An arginine, flanked by a tyrosine and an isoleucine, sits on a helix in the binding site of our target, a bacterial GIY-YIG domain-containing protein. Lysines and other arginines make the site rich in positive charge. The binder is an 89-residue minibinder. All structures and binding effects here are computed, not measured.

Target: MDDAYVYILRCSDNSLYTGWTNDIKNRLDKHNKGKGAKYTRARRPCKLVFYKKVNNKNKAMQIEYRIKRLNKKYKENIVDNFDRKKLELID

Starting binder: EEEERDEDDESDSEFRAKIEKKMAKNRKKYKKMAKKLAENPEAIKELSIDELGDLLIAAKETHPELAEKLMRAFLRKLQEEDDDDEMSQ

A model of the two together, with the target as the first chain:
């Protein structure tokens, strides 16, 4: 089973970062150790505030691409409508 | 507001480029479609998550009322494939 995820992080300056991964815990750790992306490295710590599990990485990348192109208002709407109890499933 | 892309896999760069090319090719189509949807929003229910996202990107500045309807449909599509709630209480 090849799990893939689209996710959004809340960064320390209150901005949002959108990405995809096969392993959310590993990716979040990389971001917060400064090994993830230039954007998040400058804005550590970052917290997971949204994810969506999909069937494969191509699907994850397609959704990631579209979310990245939304303005902040719409990205915040995605975050606000996410069931935060699901964050406990990732740990 | 710029975000850096994820950098872990070179095949990801090729796939991202393919998506960008497809979206650029369809830009005029989605702008024209947004004008038609503003007149008949019931057709929004038939759109895929990819089409909803592309239309939302195209309409967000020029058709704000349509964009709000597209956003609600986009949110619904995001939730449909995230239905693992049986295990979380």
């Amino acid at each position: 089973m090849d799990d893939a995820y689209v996710y959004i992080l809340r960064c320390s300056d209150n901005s949002l970062y959108t990405g995809w991964t096969n392993d959310i815990k590993n990716r979040l750790d990389k971001h917060n150790k400064g090994k993830g992306a230039k954007y998040t490295r400058a804005r550590r710590p970052c917290k997971l505030v949204f994810y969506k599990k999909v069937n494969n990485k191509n699907k994850a990348m397609q959704i990631e691409y579209r979310i990245k192109r939304l303005n902040k208002k719409y990205k915040e709407n995605i975050v606000d409508n996410f069931d935060r109890k699901k964050l406990e499933l990732i740990d | 507001e710029e975000e850096e892309r994820d950098e872990d896999d070179e095949s990801d760069s090729e796939f991202r480029a393919k998506i960008e090319k497809k979206m650029a090719k369809n830009r005029k189509k989605y702008k024209k479609m947004a004008k038609k949807l503003a007149e008949n929003p019931e057709a929004i229910k038939e759109l895929s998550i990819d089409e909803l996202g592309d239309l939302l990107i195209a309409a967000k500045e020029t058709h704000p009322e349509l964009a709000e309807k597209l956003m609600r449909a986009f949110l619904r599509k995001l939730q449909e494939e995230d239905d693992d709630d049986e295990m979380s209480q």

The binder meets the target through its first, third and fourth helices and its terminal loops. Mutations are always in the binder, and each variant is built on, and compared with, the best design so far: the incumbent.

## Variant 1: positions 6, 74, 75

The variant with tyrosine in place of Asp6, isoleucine in place of Phe74 and serine in place of Leu75 is a weaker binder when modelled. Loop position 6 loses its hydrogen bonds to target Tyr17 and Trp20. In helix 4, Ile74 misses target Ile67, and Ser75 trades packing on target Asn77, Ile78 and Asn81 for hydrogen bonding to Asn77. The pose shifts, perhaps because smaller side chains leave this surface underfilled.

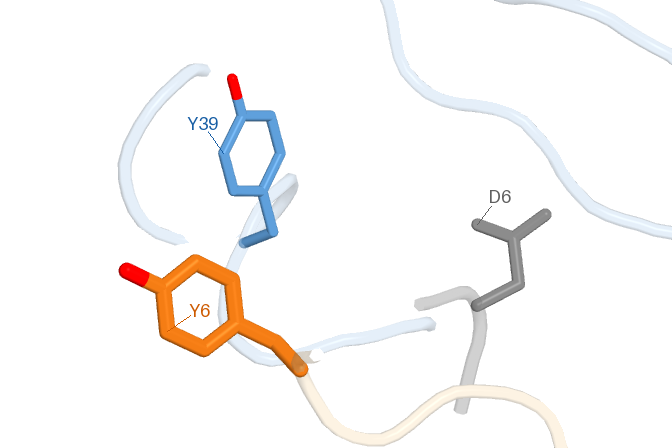
Tyrosine in place of Asp6 near target Tyr39, with the old binder laid onto the new pose; the old side chain is gray, the new one orange and target residues blue. Here and below, any dashes link polar atoms that lie close in one sampled model; the text counts only contacts that most of the models share.

## Variant 2: positions 3, 20, 54

Aspartate in place of Glu3, isoleucine in place of Glu20 and arginine in place of Asp54 are together predicted to be unfavorable. Position 3 has no lasting contact either way. Ile20 still touches target Tyr65 but cannot keep the salt bridge to Arg69. In helix 3, Arg54 replaces attraction to target Arg66 with a likely repulsion. The pose moves, and binder Asp50 also loses Arg66.

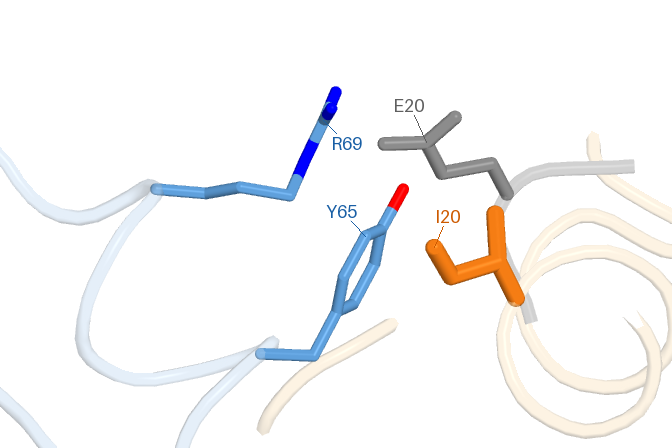
Isoleucine in place of Glu20, with target Tyr65 and Arg69.

## Variant 3: positions 16, 54

If leucine goes in place of Arg16 and lysine in place of Asp54, the binder is expected to bind far worse. Leu16, in helix 1, lies against target Met61 and Tyr65 but forfeits the salt bridge to Glu64. Lys54 again sets a positive charge beside target Arg66, and binder Asp50 again lets go of it. Either broken charge pair could contribute.

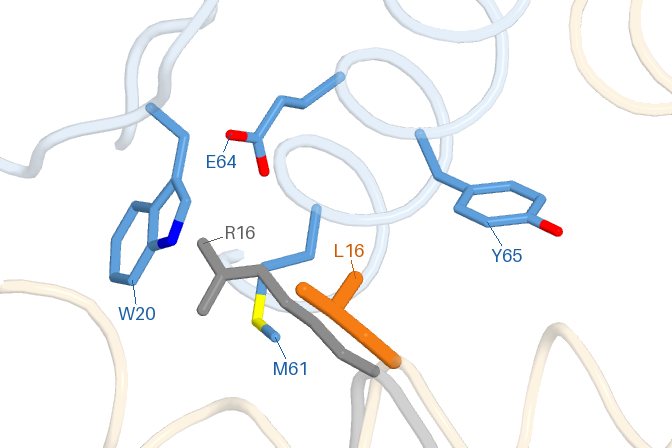
Leucine in place of Arg16, with target Trp20, Met61, Glu64 and Tyr65.

## Variant 4: positions 11, 79

With glutamate in place of Ser11 and alanine in place of Gln79, predicted binding is essentially unaltered. Position 11 gives up a hydrogen bond to target Lys57, and position 79 only grazes the target before and after. Both seem peripheral.

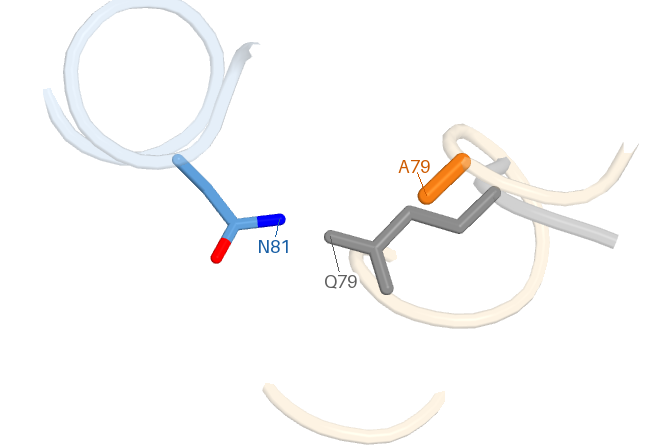
Alanine in place of Gln79, with target Asn81.

## Variant 5: positions 53, 60, 77

Modelled with leucine in place of Gly53, tyrosine in place of Lys60 and arginine in place of Lys77, the binder seems no different. Leu53 and Tyr60 turn glancing contacts into packing on target Arg66 and Tyr74, respectively, while Arg77 finds no partner. However, binder Ile57 leaves target Arg69, and binder Phe74 moves from Ile67 to Ile78. Gains and losses may cancel.

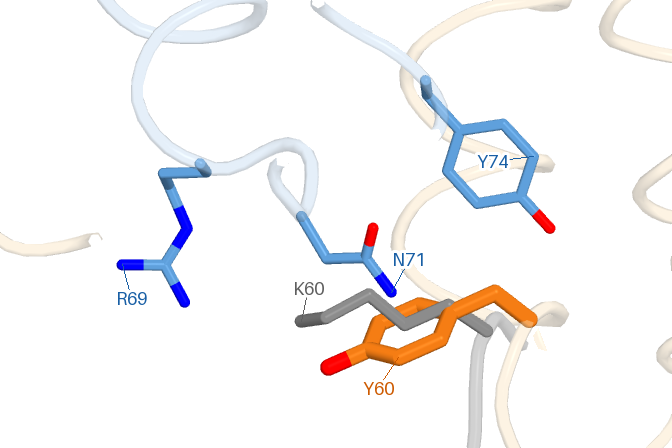
Tyrosine in place of Lys60, with target Arg69, Asn71 and Tyr74.

## Variant 6: positions 6, 71, 79

Lysine in place of Asp6, phenylalanine in place of Met71 and asparagine in place of Gln79 have no net predicted effect. Phe71 keeps methionine's contacts with target Tyr74 and Ile78 and adds Asn77, while Asn79 stays marginal. Lys6 drops the aspartate's hydrogen bonds, which suggests that their loss in variant 1 is not the whole explanation there.

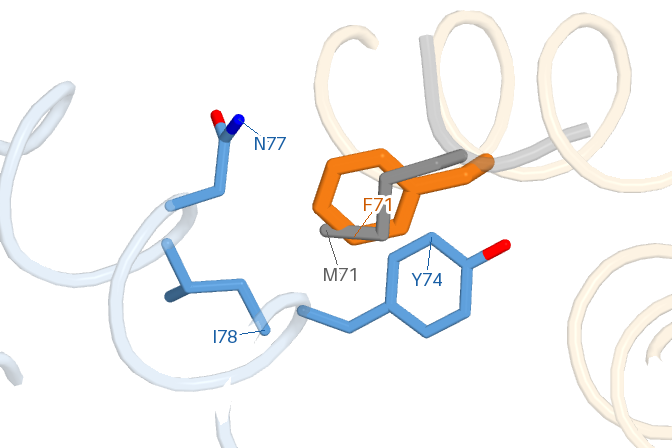
Phenylalanine in place of Met71, with target Tyr74, Asn77 and Ile78.

## Variant 7: positions 15, 50

If we put methionine in place of Phe15 and phenylalanine in place of Asp50, the binder is predicted to bind better. Met15 keeps target Met61 but releases Asn58 and Gln62. Phe50, in helix 3, retains the packing and backbone hydrogen bond with target Arg66 and spreads onto Lys59, Gln62 and Ile63. Long polar side chains have hydrocarbon stems that a ring can cover, a plausible source of the gain, though neither mutation is tested alone. This variant becomes the incumbent.

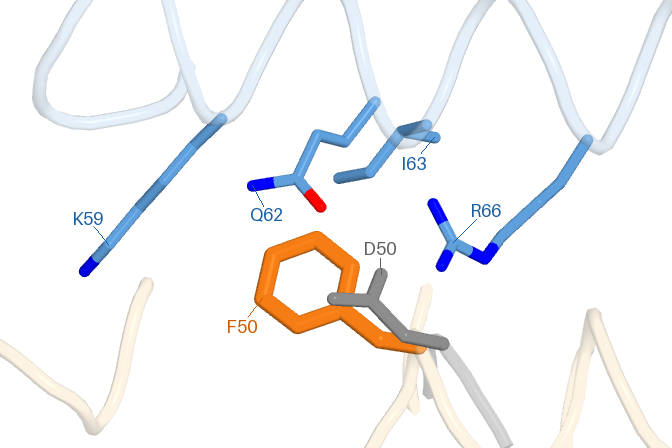
Phenylalanine in place of Asp50, with target Lys59, Gln62, Ile63 and Arg66.

## Variant 8: positions 50, 85

With tyrosine in place of Phe50 and glutamate in place of Asp85, computed binding stays about level. Tyr50 holds target Gln62 and Arg66 but loses Lys59 and Ile63, while Glu85 gives the previously unengaged tail position a salt bridge to Lys59. Either ring appears acceptable, and the incumbent keeps phenylalanine.

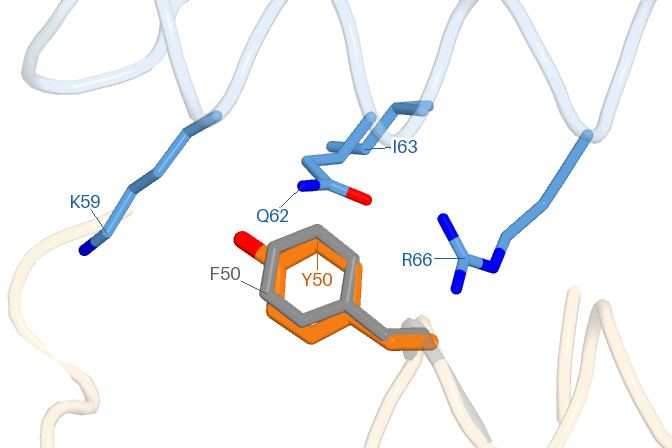
Tyrosine in place of Phe50, with target Lys59, Gln62, Ile63 and Arg66.

## Variant 9: positions 1, 12

The variant with aspartate in place of Glu1 and glutamine in place of Asp12 models as an equivalent binder. Position 1 is hardly involved. Neutral Gln12 loses the salt bridge to target Lys57 but rests on Trp20 as well as Met61, which may compensate. Binder Asp8 also detaches from target Tyr17 and Arg27.

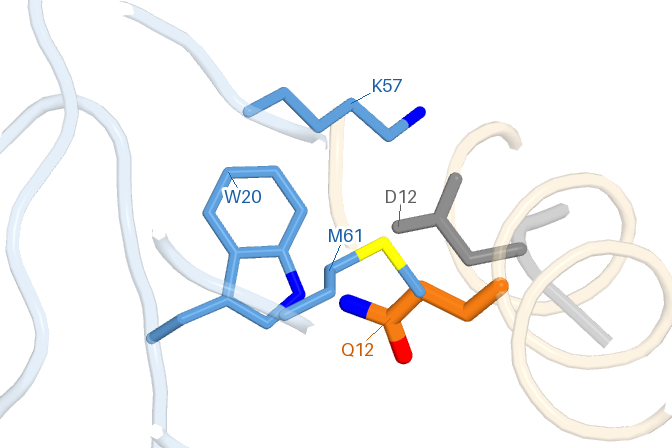
Glutamine in place of Asp12, with target Trp20, Lys57 and Met61.

## Variant 10: positions 15, 19

Arginine in place of Met15 with threonine in place of Ile19 is computed to be unfavorable. Arg15 still reaches target Met61. Ile19 lies across target Met61, Gln62 and Tyr65, whereas the smaller, polar threonine only brushes Gln62. That lost hydrophobic cover is a likely cost. Binder Asp8 detaches too, but variant 9 tolerates that.

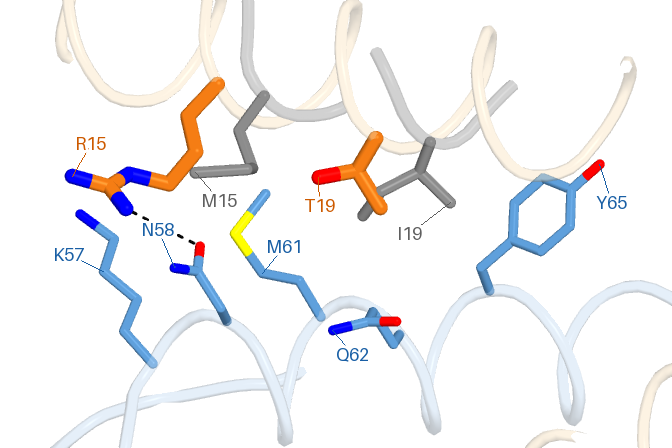
Threonine in place of Ile19 and arginine in place of Met15, with target Lys57, Asn58, Met61, Gln62 and Tyr65.

## Variant 11: positions 8, 54, 87

If glutamate goes in place of Asp8, asparagine in place of Asp54 and aspartate in place of Met87, the binder is expected to bind better. Glu8 leaves target Tyr17 and Arg27, and also escapes the like charge of Glu64. Asn54 holds target Arg66 by a hydrogen bond instead of a salt bridge, and position 87 remains unengaged. The pose shifts, bringing binder Met15 onto target Lys57 and Asn58, and binder Glu3 onto Tyr39. The contacts single out no cause. All three mutations pass into the new incumbent.

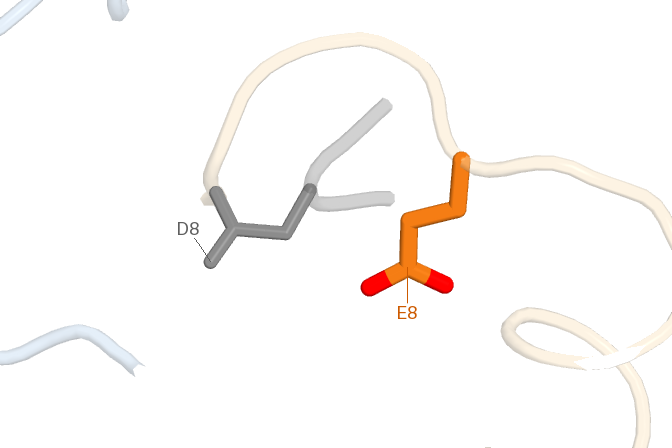
Glutamate in place of Asp8, with the old binder laid onto the new pose and no target residue near enough to draw.

## Variant 12: positions 11, 16, 84

With glutamate in place of Ser11, tyrosine in place of Arg16 and asparagine in place of Asp84, predicted binding hardly changes. Positions 11 and 84 lose only faint contacts. Tyr16 keeps target Met61 and replaces the salt bridge to Glu64 with packing and a hydrogen bond. Unlike leucine, it can still donate to that carboxylate, which may be why it is tolerated.

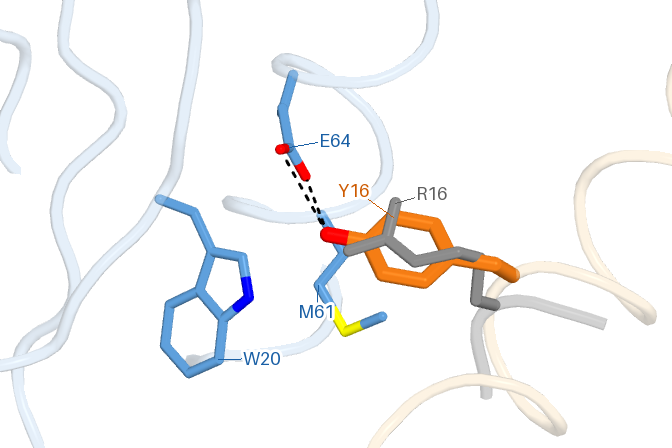
Tyrosine in place of Arg16, with target Trp20, Met61 and Glu64.

## Variant 13: positions 60, 81

Modelled with glutamine in place of Lys60 and tyrosine in place of Glu81, the binder seems neither stronger nor weaker. Gln60 goes from a light touch to hydrogen bonds with the target backbone at Arg69 and Asn71. Tyr81 newly covers target Val54, Lys59 and Ile63, but binder Glu80 and Asp82 lose contacts nearby. The tail may simply be exchanging one grip for another.

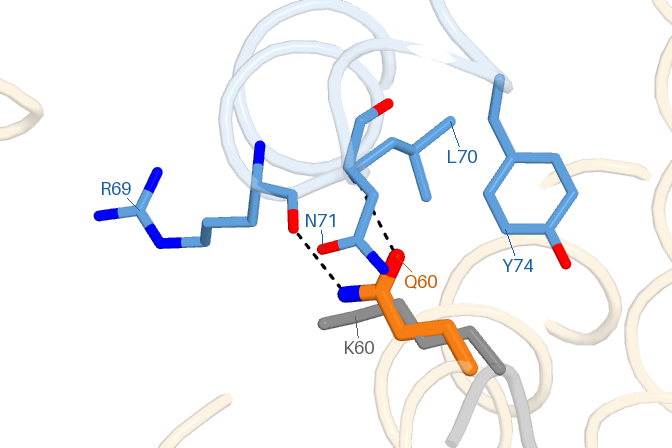
Glutamine in place of Lys60, with target Arg69, Leu70, Asn71 and Tyr74.

## Variant 14: positions 3, 61

Alanine in place of Glu3 and glycine in place of Glu61 are predicted to be neutral together. Position 3 swaps packing on target Tyr39 for a backbone hydrogen bond to Tyr17, and binder position 61 has no stable contact in either form. Neither glutamate seems essential.

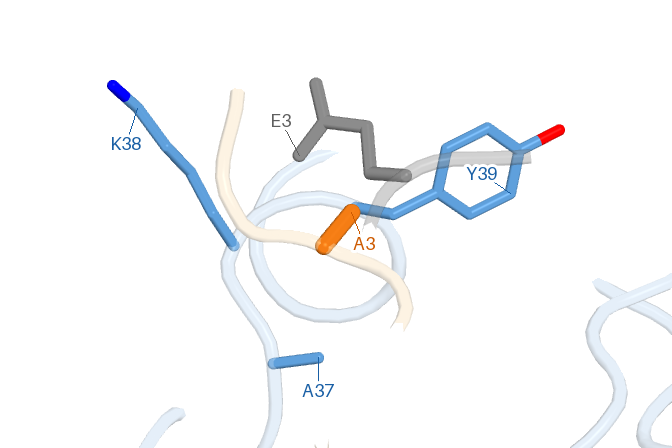
Alanine in place of Glu3, with target Ala37, Lys38 and Tyr39.

## Variant 15: positions 77, 80, 88

If we put aspartate in place of Lys77, glutamine in place of Glu80 and tyrosine in place of Ser88, the binder is expected to bind about equally well. Asp77 gains a backbone hydrogen bond to target Lys52, Gln80 keeps one, and position 88 stays free. Backbone bonding depends little on the side chain, which may explain the tolerance.

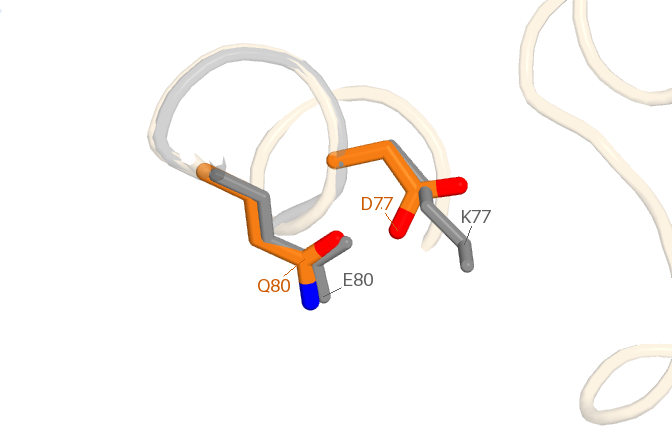
Glutamine in place of Glu80 and aspartate in place of Lys77, with no target residue near enough to draw.

## Variant 16: positions 19, 54

With leucine in place of Ile19 and aspartate in place of Asn54, predicted binding is reduced. Leu19 keeps target Gln62 and Tyr65 but misses Met61, and binder Met15 slips off Lys57 and Asn58. Asp54 restores the salt bridge to target Arg66, yet the variant still falls behind. Leucine's different branching may fit less well, or asparagine may be preferable at 54; this pairing cannot separate the two.

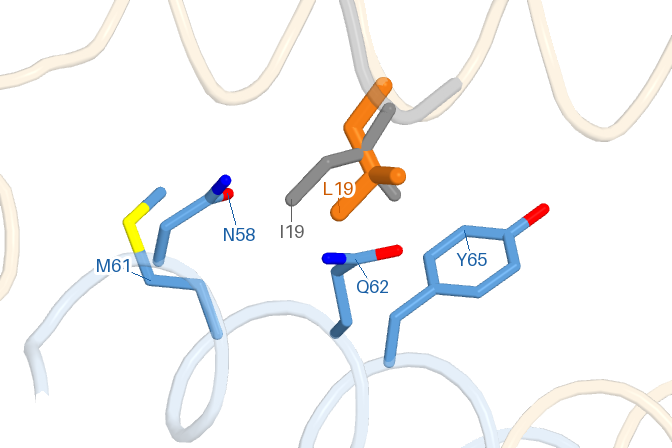
Leucine in place of Ile19, with target Asn58, Met61, Gln62 and Tyr65.

## Variant 17: positions 16, 77, 83

The variant with aspartate in place of Arg16, arginine in place of Lys77 and arginine in place of Asp83 models as a weaker binder. Arg77 bonds through its backbone to target Lys52, and Arg83 is marginal. Asp16 scarcely reaches target Met61 and cannot form a salt bridge with Glu64. Like leucine, it offers that acid no donor, a plausible shared weakness.

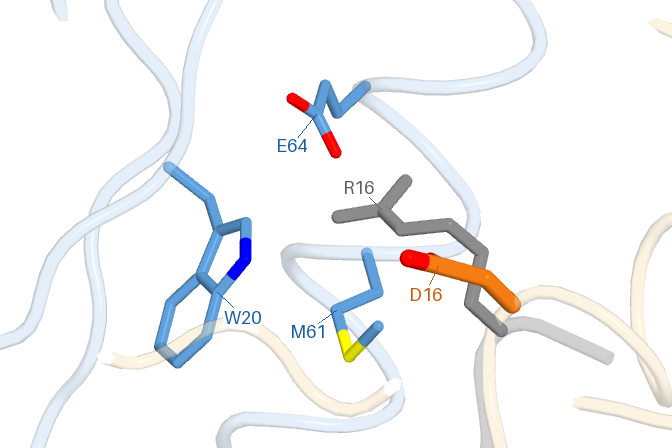
Aspartate in place of Arg16, with target Trp20, Met61 and Glu64.

## Variant 18: positions 23, 50, 74

Tyrosine in place of Met23, glutamate in place of Phe50 and isoleucine in place of Phe74 are together predicted to be unfavorable. Tyr23 adds target Arg69 to the existing Tyr65 contact. Glu50, despite its complementary charge, only skims target Arg66 and abandons Lys59 and Gln62, while binder Asn54 loses its hydrogen bond. Ile74 again misses target Ile67. Removing either ring could be costly.

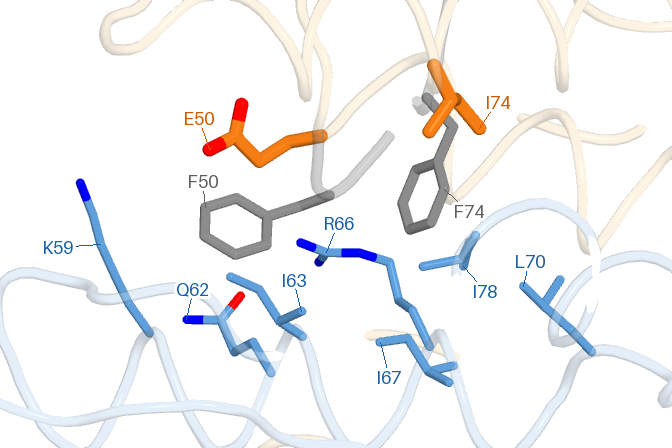
Glutamate in place of Phe50 and isoleucine in place of Phe74, with target Lys59, Gln62, Ile63, Arg66, Ile67, Leu70 and Ile78.

## The resulting design

Variant 11 is the best overall, with a confidently modelled interface and far better predicted binding than the start. It carries Glu8, Met15, Phe50, Asn54 and Asp87.

Final binder: EEEERDEEDESDSEMRAKIEKKMAKNRKKYKKMAKKLAENPEAIKELSIFELGNLLIAAKETHPELAEKLMRAFLRKLQEEDDDDEDSQ

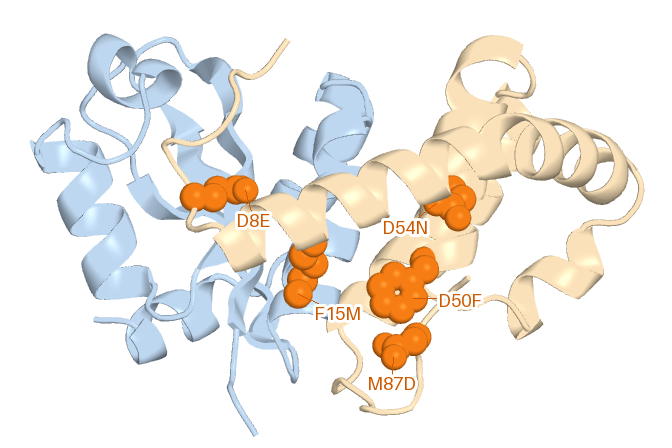
The final complex, with the target pale blue, the binder pale orange and side chains that differ from the start as orange spheres.

## What this target wants

Because mutations come in groups, these preferences are inferences. Around target Arg66, the predictions favor an aromatic ring at binder position 50 and a hydrogen bond acceptor at 54, where the best design has asparagine. They disfavor lysine or arginine at 54, and an acid at 50 appears inferior to a ring despite the site's positive charge.

Along target Met61, Gln62 and Tyr65, they favor a hydrophobic face on helix 1, with Met15 and especially Ile19, rather than threonine or leucine at 19. Position 16 is best served by a long donor for target Glu64, such as arginine or tyrosine, rather than leucine or aspartate.

Against target Ile67, Tyr74 and Ile78, they favor bulky nonpolar side chains on helix 4: methionine or phenylalanine at 71, Phe74 and Leu75. Both variants that shrink Phe74 fare worse. The binder's ends tolerate many changes, and the predictions favor preserving the fit of the three contacting helices over adding contacts at the edges.